# Substitutions in a minibinder against YcgE

The target was the HTH-type transcriptional repressor YcgE from Enterobacterales.

Target sequence: MPQHSTDTVCGLVGVLPETLRRWRRAGLITPPGPAGYSDNQLTRALCVREMTSGGHTLFDIHTAFNWPSVALPGGWACREEDMLHLLAHNTDADVDRELQMMNTDYCGDDYVNRYLRPLNLWLRTDLSEGAARRQQRFHSAVVSQWERLALASQRRSTVPLFLEAVSVTDETEIWMEAIRLNGQGFRVEVAADASGIPAVAQRRFEHHLMWCGDGISASMKAAFHSSLEAGEPIMLTGTNTGLPSQISLMAASA

Starting binder sequence: MRILVRRFRPDPGLRVDLVFTISEDEDFPYLEIEVEVPFHGRRFPTDRTFDVIVSRKNADRVIDSQTRRFLRLFSVDPEEEVKRR

Co-folded model of the target and the binder:
Amino acid sequence: MPQHSTDTVCGLVGVLPETLRRWRRAGLITPPGPAGYSDNQLTRALCVREMTSGGHTLFDIHTAFNWPSVALPGGWACREEDMLHLLAHNTDADVDRELQMMNTDYCGDDYVNRYLRPLNLWLRTDLSEGAARRQQRFHSAVVSQWERLALASQRRSTVPLFLEAVSVTDETEIWMEAIRLNGQGFRVEVAADASGIPAVAQRRFEHHLMWCGDGISASMKAAFHSSLEAGEPIMLTGTNTGLPSQISLMAASA
Amino acid sequence: MRILVRRFRPDPGLRVDLVFTISEDEDFPYLEIEVEVPFHGRRFPTDRTFDVIVSRKNADRVIDSQTRRFLRLFSVDPEEEVKRR
């Protein structure tokens, strides 16, 4: 009977090893045997991934596994409301602790795309009293989380990636993308030069991602084209949520 | 639209298909990467995809670098994978 290593399970499920350990400690997945995880344990891990993608807590998922007639409580909207409450009423330590838990309990892509980005958008557009303070507290907590992740990634065998942020007006977006890429197993080096002067000519990385915020300047577009003509493995991605519509709009506008 | 598939086995009981979908937009072709695992007759998603703009000139290099990334994520030795071919 084939047995699966921790790295294989993490690769298939799309999570870092610390997330898989967290799921085991929550009782969602039984410990592996000496030879690794069984097919049944892999199936369970994939089910946990599917349910966490709905934004349900690990406690509620555990309950649903043990009492299948119980409906799962609300998902991402509830997670986001909890954080907005903390930003309004609790300490920075409580906010930081919650962000750490959320980053550990969920895969990096879900954490950033389903939780951080919607929170950032809501906070940025909030016109109520105290909104600027709550936005600044969130920004500072995201920066602090990135700094901790960047330090931790130096201690692991990780894949180097150069993240070049271009024309980004909301600095929090840069750090959220760095957090997302860290969750994919990269050791991210960030160059946040919004001046439009390309860093591409100064560096050589196997993985080079240009992340374009509000648009791409003529000089940066020319530098990207020059790198493409040279056959460099540079990649360009758009803003916010998804690439297909953003990339298509950028390609058509040439 | 071009579709390229790179296959490897992290262990004898599993096959992983890296599916690269390349648009044929001549100025800014984009690359979509999907990870597919046929497991007990079902496809399970893994969210390690990139949807990025590449060029026709660098697409093969990007595909090769992403293939090496996934081999590393699954702890598959590229040299041993070559020997098995």

All structures and binding outcomes here were computed predictions, not measurements.

## D11F and R72Y

In the starting binder, loop residue D11 hydrogen-bonded to target H4, while R72 in the helix hydrogen-bonded to target S157 and lay against V159. In the prediction, D11F with R72Y seemed to hurt binding severely.

F11 packed against target H4, D39 and L42, but Y72 found no lasting partner. The new packing probably did not repay the lost hydrogen bonds, though neither substitution was tested alone. The starting sequence remained the working design.

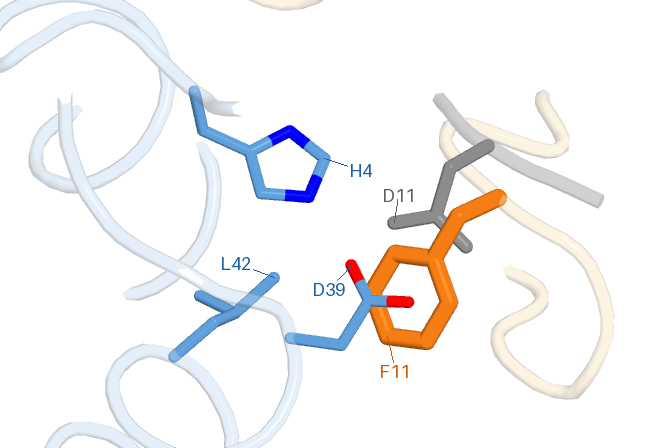
D11F near target H4, D39 and L42, with the old binder laid onto the new pose (old side chain gray, new one orange, target residues blue). Throughout, dashed lines are the polar contacts of just the one model drawn; the text follows the consensus of the predictions, so the two can differ.

## F50L and Q66F

Binder F50, on strand 4, sat against target L181, F186 and M235, and Q66 in the helix hydrogen-bonded to target H207. Together, F50L and Q66F appeared to diminish predicted affinity greatly.

L50 only grazed the target, while F66 rested on target F186 and H207 without the hydrogen bond. Leucine may have been too small for the hydrophobic patch, although the polar loss could also have contributed. Both were discarded.

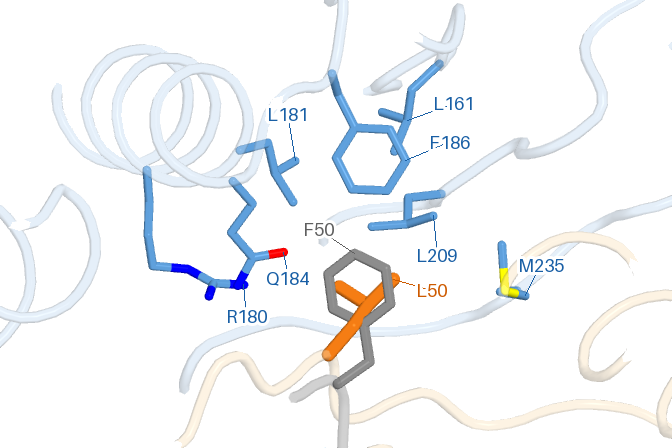
F50L among target L181, F186, L209 and M235.

## D11P and S75N

Both binder positions lay in loops, D11 hydrogen-bonding to target H4 and S75 to target D7. With D11P and S75N applied, modelled binding was sharply reduced.

P11 hardly reached H4, and N75 had no stable contact. Proline lacks a polar side chain, so a lost bond to H4 was a plausible cost here, as with D11F, but S75N confounded that reading. The working design was unchanged.

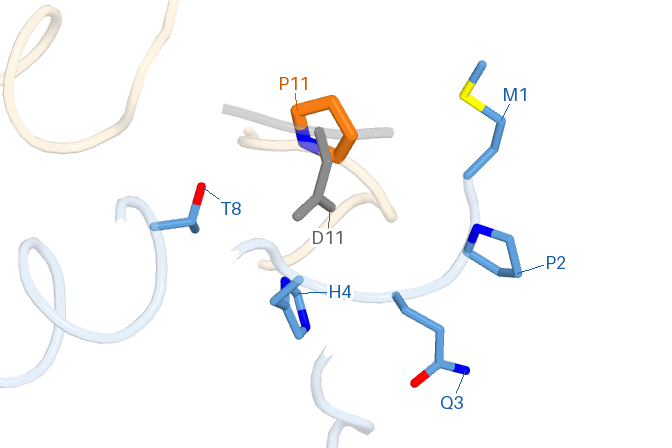
D11P beside target P2, Q3, H4 and T8.

## R69Q

R69, in the binder's helix, hydrogen-bonded to target Q184 and leaned on F186. R69Q was predicted to be strongly affinity-reducing.

Q69 touched target V159 and F186 but no longer bonded to Q184. This suggested that the site preferred the reach or charged tip of arginine to a shorter, neutral amide. R69 stayed.

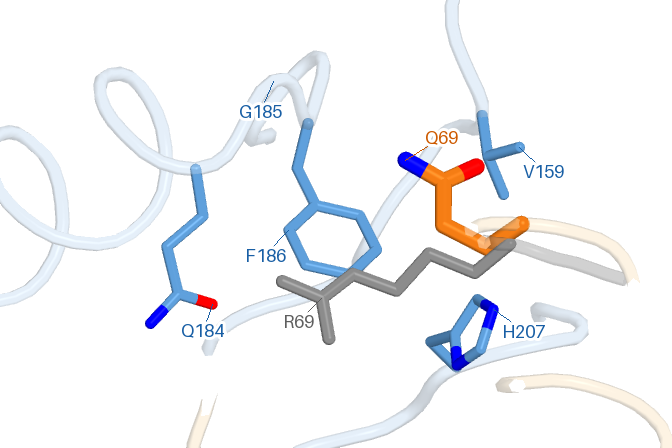
R69Q with target V159, Q184, F186 and H207.

## Y30R

Y30, on binder strand 3, rested against target I247. Modelling Y30R suggested better binding, and the substitution entered the working design.

R30 merely brushed target S245, so the contacts did not explain the gain. Binder R48 and R69 even lost their hydrogen bonds to target Q184, which cast doubt on that bond as the whole explanation for R69Q.

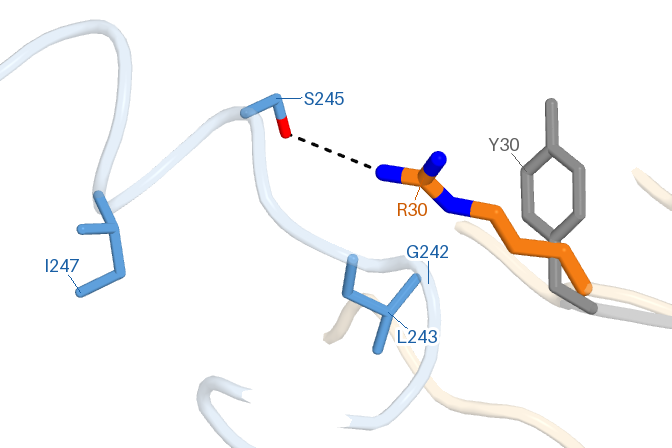
Y30R near target L243, S245 and I247.

## S55D and L73M

Binder loop residue S55 lay against target L228 and hydrogen-bonded to its backbone, while L73 in the helix skimmed target D7, Q184 and G185. For the variant with S55D and L73M, predicted affinity declined.

M73 settled on target G11. D55 still touched L228 but lost the hydrogen bond, perhaps because a carboxylate cannot donate one as a hydroxyl can. Binder N58 also lost its bond to the backbone of target I234. The pair was dropped, its individual effects unresolved.

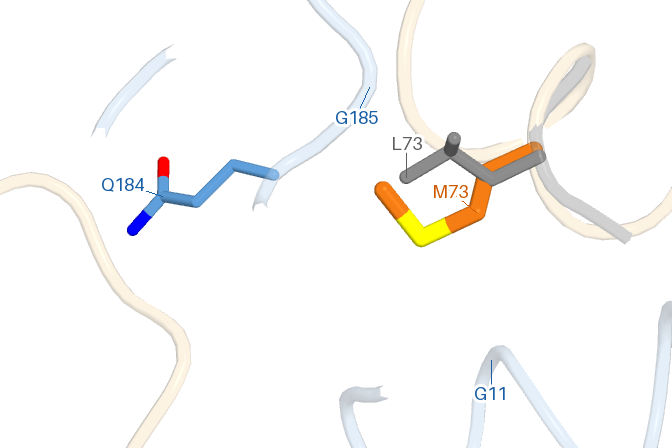
L73M beside target G11, Q184 and G185.

## F44W and T49I

On binder strand 4, F44 contacted target L46, and T49 lay only loosely against target D109, R180 and Q184. F44W with T49I seemed to help predicted binding.

W44 spread across target T43, L46 and C47. I49 packed against target Q184 and made backbone hydrogen bonds to R180 and Q184. Wider coverage of one target helix and a better-seated strand against another could each have helped. Both substitutions were carried forward.

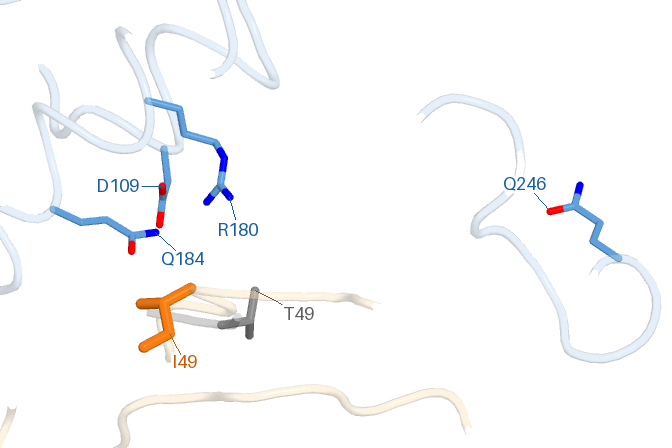
T49I with target D109, R180 and Q184.

## P12A and R42K

Binder loop residue P12 grazed target P2 and H4, and R42 on strand 4 formed a salt bridge with target E50. P12A and R42K together appeared to lower computed affinity.

K42 kept the salt bridge, but A12 had no lasting contact, and binder P10 came away from target T8. Removing a proline may have loosened the loop, though a cost from lysine could not be excluded. Neither was kept.

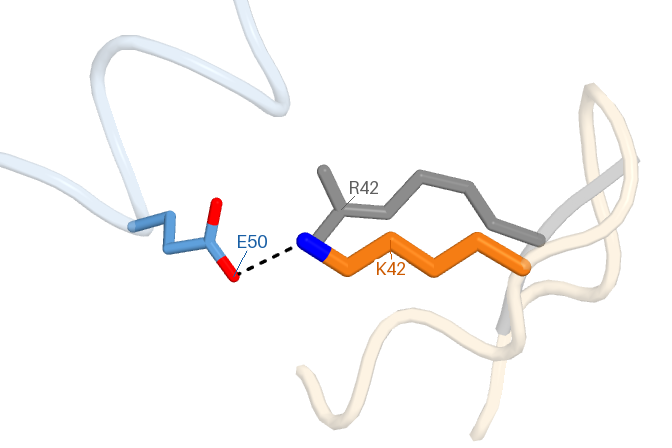
R42K beside target E50.

## I49Y

I49, on binder strand 4, lay against target Q184, its backbone bonded to R180 and Q184. With I49Y applied, binding was expected to be reduced.

Y49 retained only the backbone bond to Q184. A compact, β-branched hydrophobic side chain probably seated the strand better than a long aromatic one. The working design kept I49.

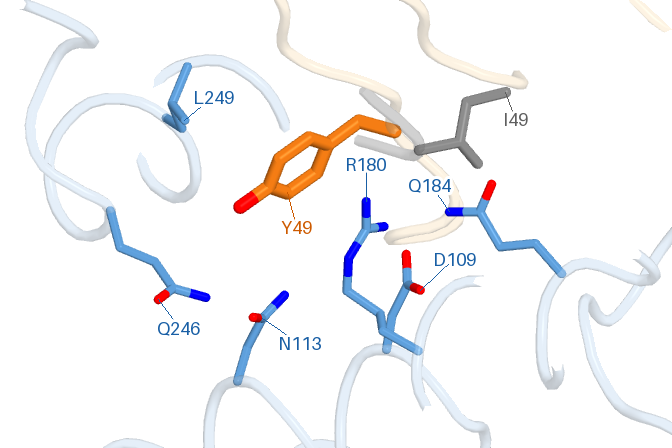
I49Y near target D109, N113, R180 and Q184.

## I53Y

Further along binder strand 4, I53 packed against target L236, and their backbones shared a hydrogen bond. The prediction classed I53Y as affinity-reducing.

Y53 preserved the backbone pairing but lost the packing, which suggested that the fit between aliphatic side chains added something to the backbone bond. The substitution was rejected.

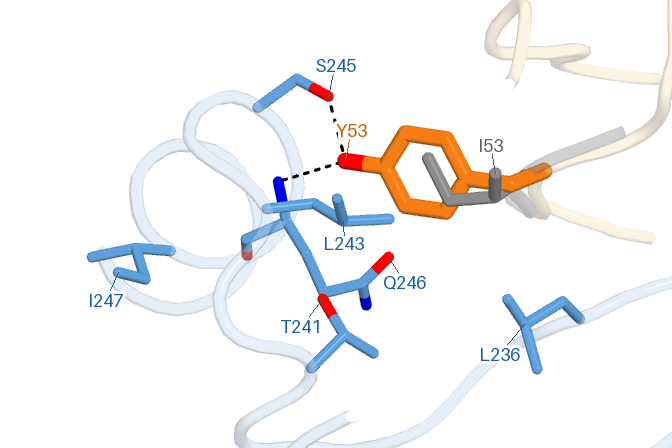
I53Y with target L236, L243 and I247.

## V62L and L73F

In the binder's helix, V62 contacted target P233 and M235, while L73 just reached target G11. Modelling V62L with L73F suggested essentially unchanged binding.

The pose shifted, with L62 against target H207 and M235 and F73 against target D7, C10 and G11. Binder I49 and F50 lost their packing on target Q184 and M235, respectively, so gains and losses may have cancelled. The pair was not adopted.

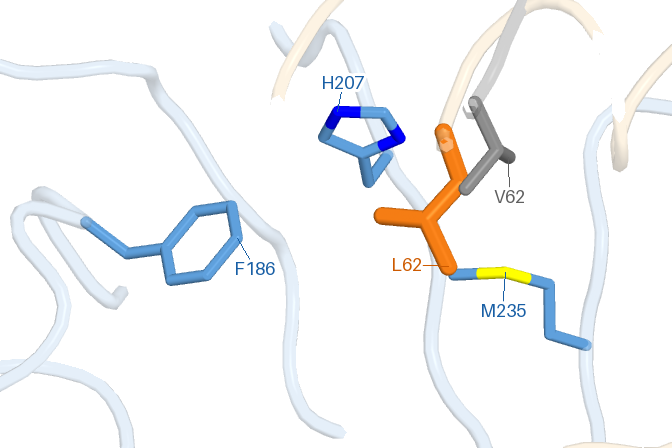
V62L near target F186, H207 and M235, with the old binder laid onto the new pose.

## V16L

V16, on binder strand 2, touched target L12. For the V16L variant, predicted affinity held about steady.

L16 touched the same leucine, while binder F74 traded target L12 for T8. The position apparently tolerated either aliphatic side chain, and valine was retained.

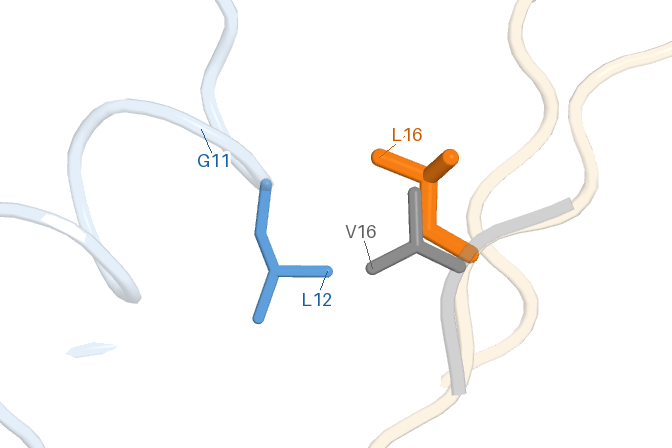
V16L beside target G11 and L12.

## P10N

Binder loop residue P10 rested on target T8. In the model, P10N seemed to hurt binding.

N10 made no persistent contact, and its neighbor D11 lost its hold on target H4. The rigid proline may have served to position the loop, and it stayed in the working design.

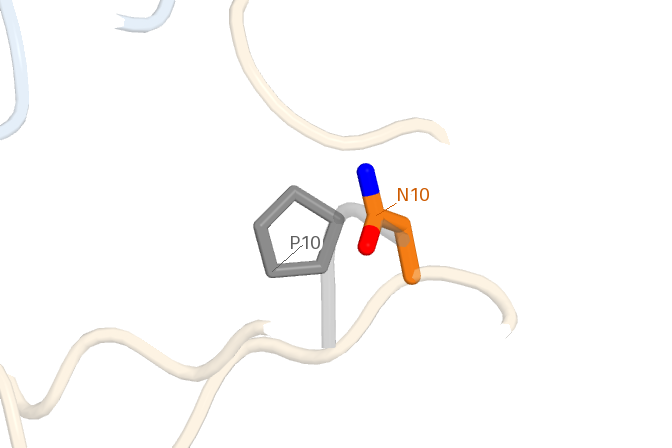
P10N, with the old binder laid onto the new pose and no target residue near enough to draw.

## R72L

In the working design, helix residue R72 formed a salt bridge with target E206. R72L appeared to leave predicted affinity largely intact.

L72 had no regular partner on the target. The salt bridge therefore probably contributed little, as is common for ion pairs that compete with water. R72 was left in place.

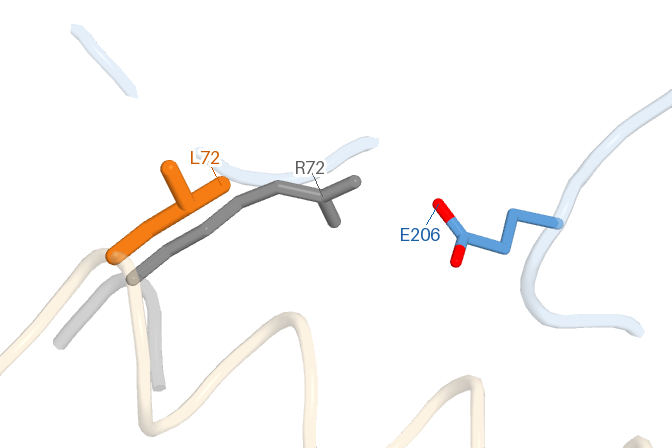
R72L beside target E206.

## D47R and V62L

D47, on binder strand 4, formed a salt bridge with target R49 but sat near the like charge of target D109. V62 in the helix lay against target P233 and M235. With D47R and V62L applied, modelled binding was roughly maintained.

R47 hydrogen-bonded to the backbone of target G11 and covered G14, while L62 kept only M235. Relief of the repulsion may have been offset by the lost salt bridge and by binder F50 and I53 leaving target L181 and L236, respectively. The working design did not change.

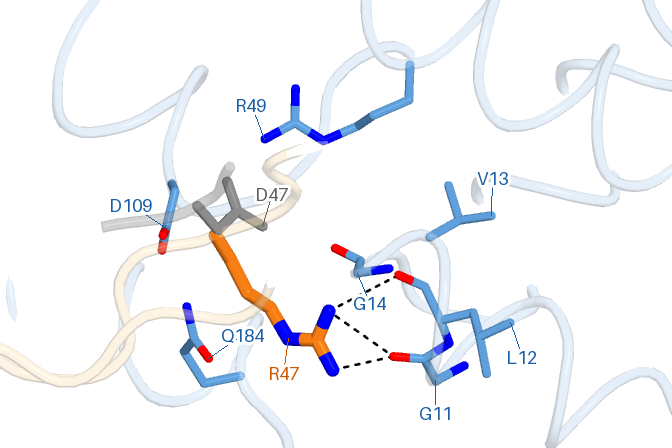
D47R among target G11, G14, R49 and D109.

## V37L and I49L

V37, on binder strand 3, contacted target L12, and I49 on strand 4 engaged target R180 and Q184. The combination of V37L and I49L was computed to be affinity-reducing.

L37 reached target L46 as well as L12, but L49 kept only the backbone bond to Q184, just as tyrosine had. This fitted a preference for isoleucine's shape over hydrophobicity alone, although V37L might have shared the blame. Both were set aside.

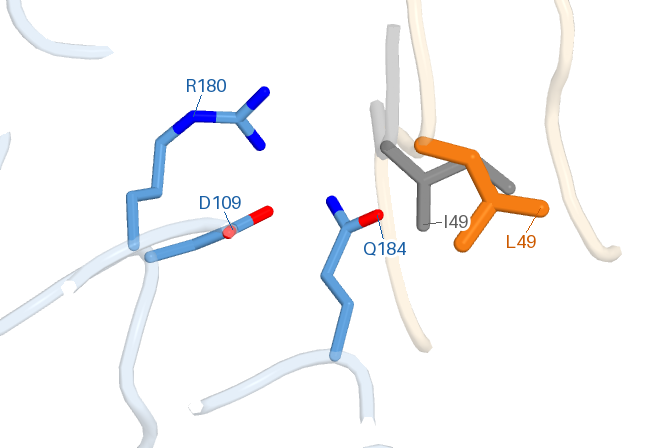
I49L with target D109, R180 and Q184.

## N58D

N58, early in the binder's helix, touched target L228 and P233 and hydrogen-bonded to the backbone of I234. Modelling N58D suggested poorer binding.

D58 held on to P233 alone. Aspartate lacks the amide donor and would bring negative charge near target E232. Because the I234 bond had also vanished in neutral steps, the charge or the lost packing probably played a part. N58 was retained.

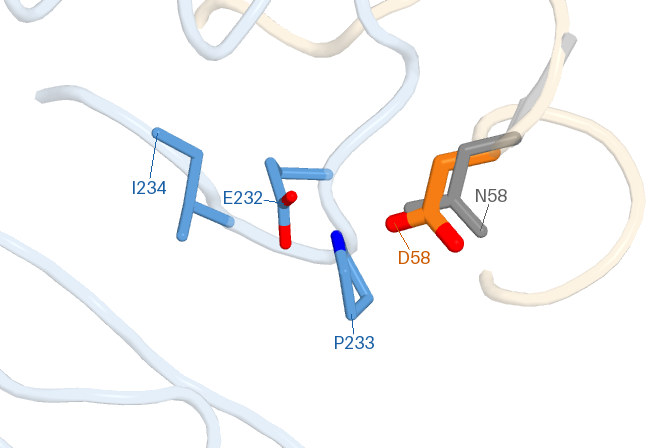
N58D near target E232, P233 and I234, with the old binder laid onto the new pose.

## T21K and D47R

T21, on binder strand 2, had no stable target contact, and binder D47 still paired with target R49 close to D109. For the variant with T21K and D47R, predicted affinity improved, and both joined the working design.

K21 likewise had no lasting partner. R47 lay over target G14 and hydrogen-bonded to the backbones of G11 and L12, and binder R69 regained its bond to target Q184. Arginine plausibly suited the free carbonyls at the end of that target helix while removing the repulsion from D109. D47R had been neutral alongside V62L, however, so the gain could not be assigned to it alone.

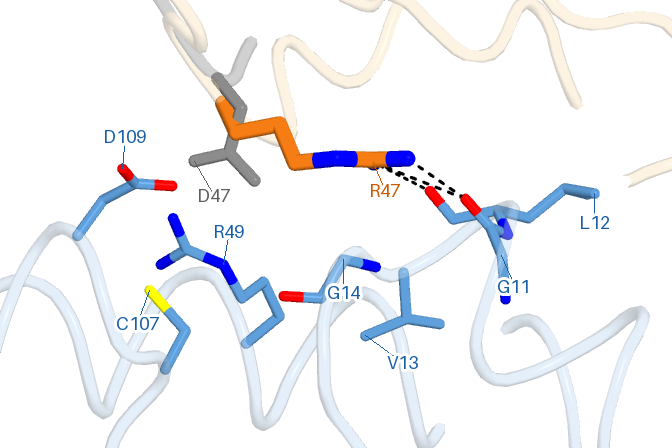
D47R with target G11, L12, G14, R49 and D109.

## The resulting design and what the predictions favored

The best design carried T21K, Y30R, F44W, D47R and T49I. It was predicted to bind far better than the start, with a confidently modelled interface.

Final binder sequence: MRILVRRFRPDPGLRVDLVFKISEDEDFPRLEIEVEVPFHGRRWPTRRIFDVIVSRKNADRVIDSQTRRFLRLFSVDPEEEVKRR

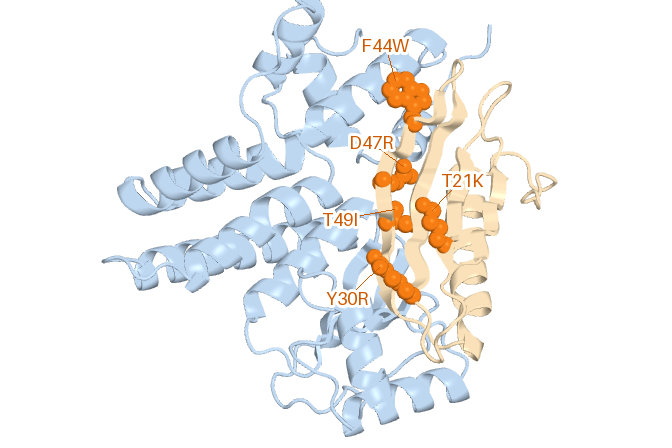
The final complex, with the target pale blue, the binder pale orange and the side chains that differ from the start as orange spheres.

Binder strand 4 carried much of the interface, and there the predictions favored closely fitting hydrophobic side chains. Single substitutions supported isoleucine over tyrosine at position 49, against target Q184, and at 53, against target L236. Paired substitutions pointed, less certainly, to a large aromatic at 44 over target T43, L46 and C47, phenylalanine at 50 on target L181, F186 and M235, and arginine at 47 by the backbone of target G11 and L12.

In the binder's helix, the predictions favored hydrogen-bond donors: asparagine at 58 facing the target loop around I234, arginine at 69 beside target Q184 and F186, and possibly glutamine at 66 by target H207. In the loop near the target's N-terminus they favored proline at 10 and, on paired evidence, aspartate at 11 and proline at 12. Arginine was preferred to tyrosine at binder position 30 for no evident reason, while 16 and 72 tolerated leucine.

The predictions argued against loosening that loop, shortening R69 to glutamine, or placing an acid at binder position 58 and perhaps 55. They also disfavored extra bulk that cost existing packing, as tyrosine did at 49 and 53.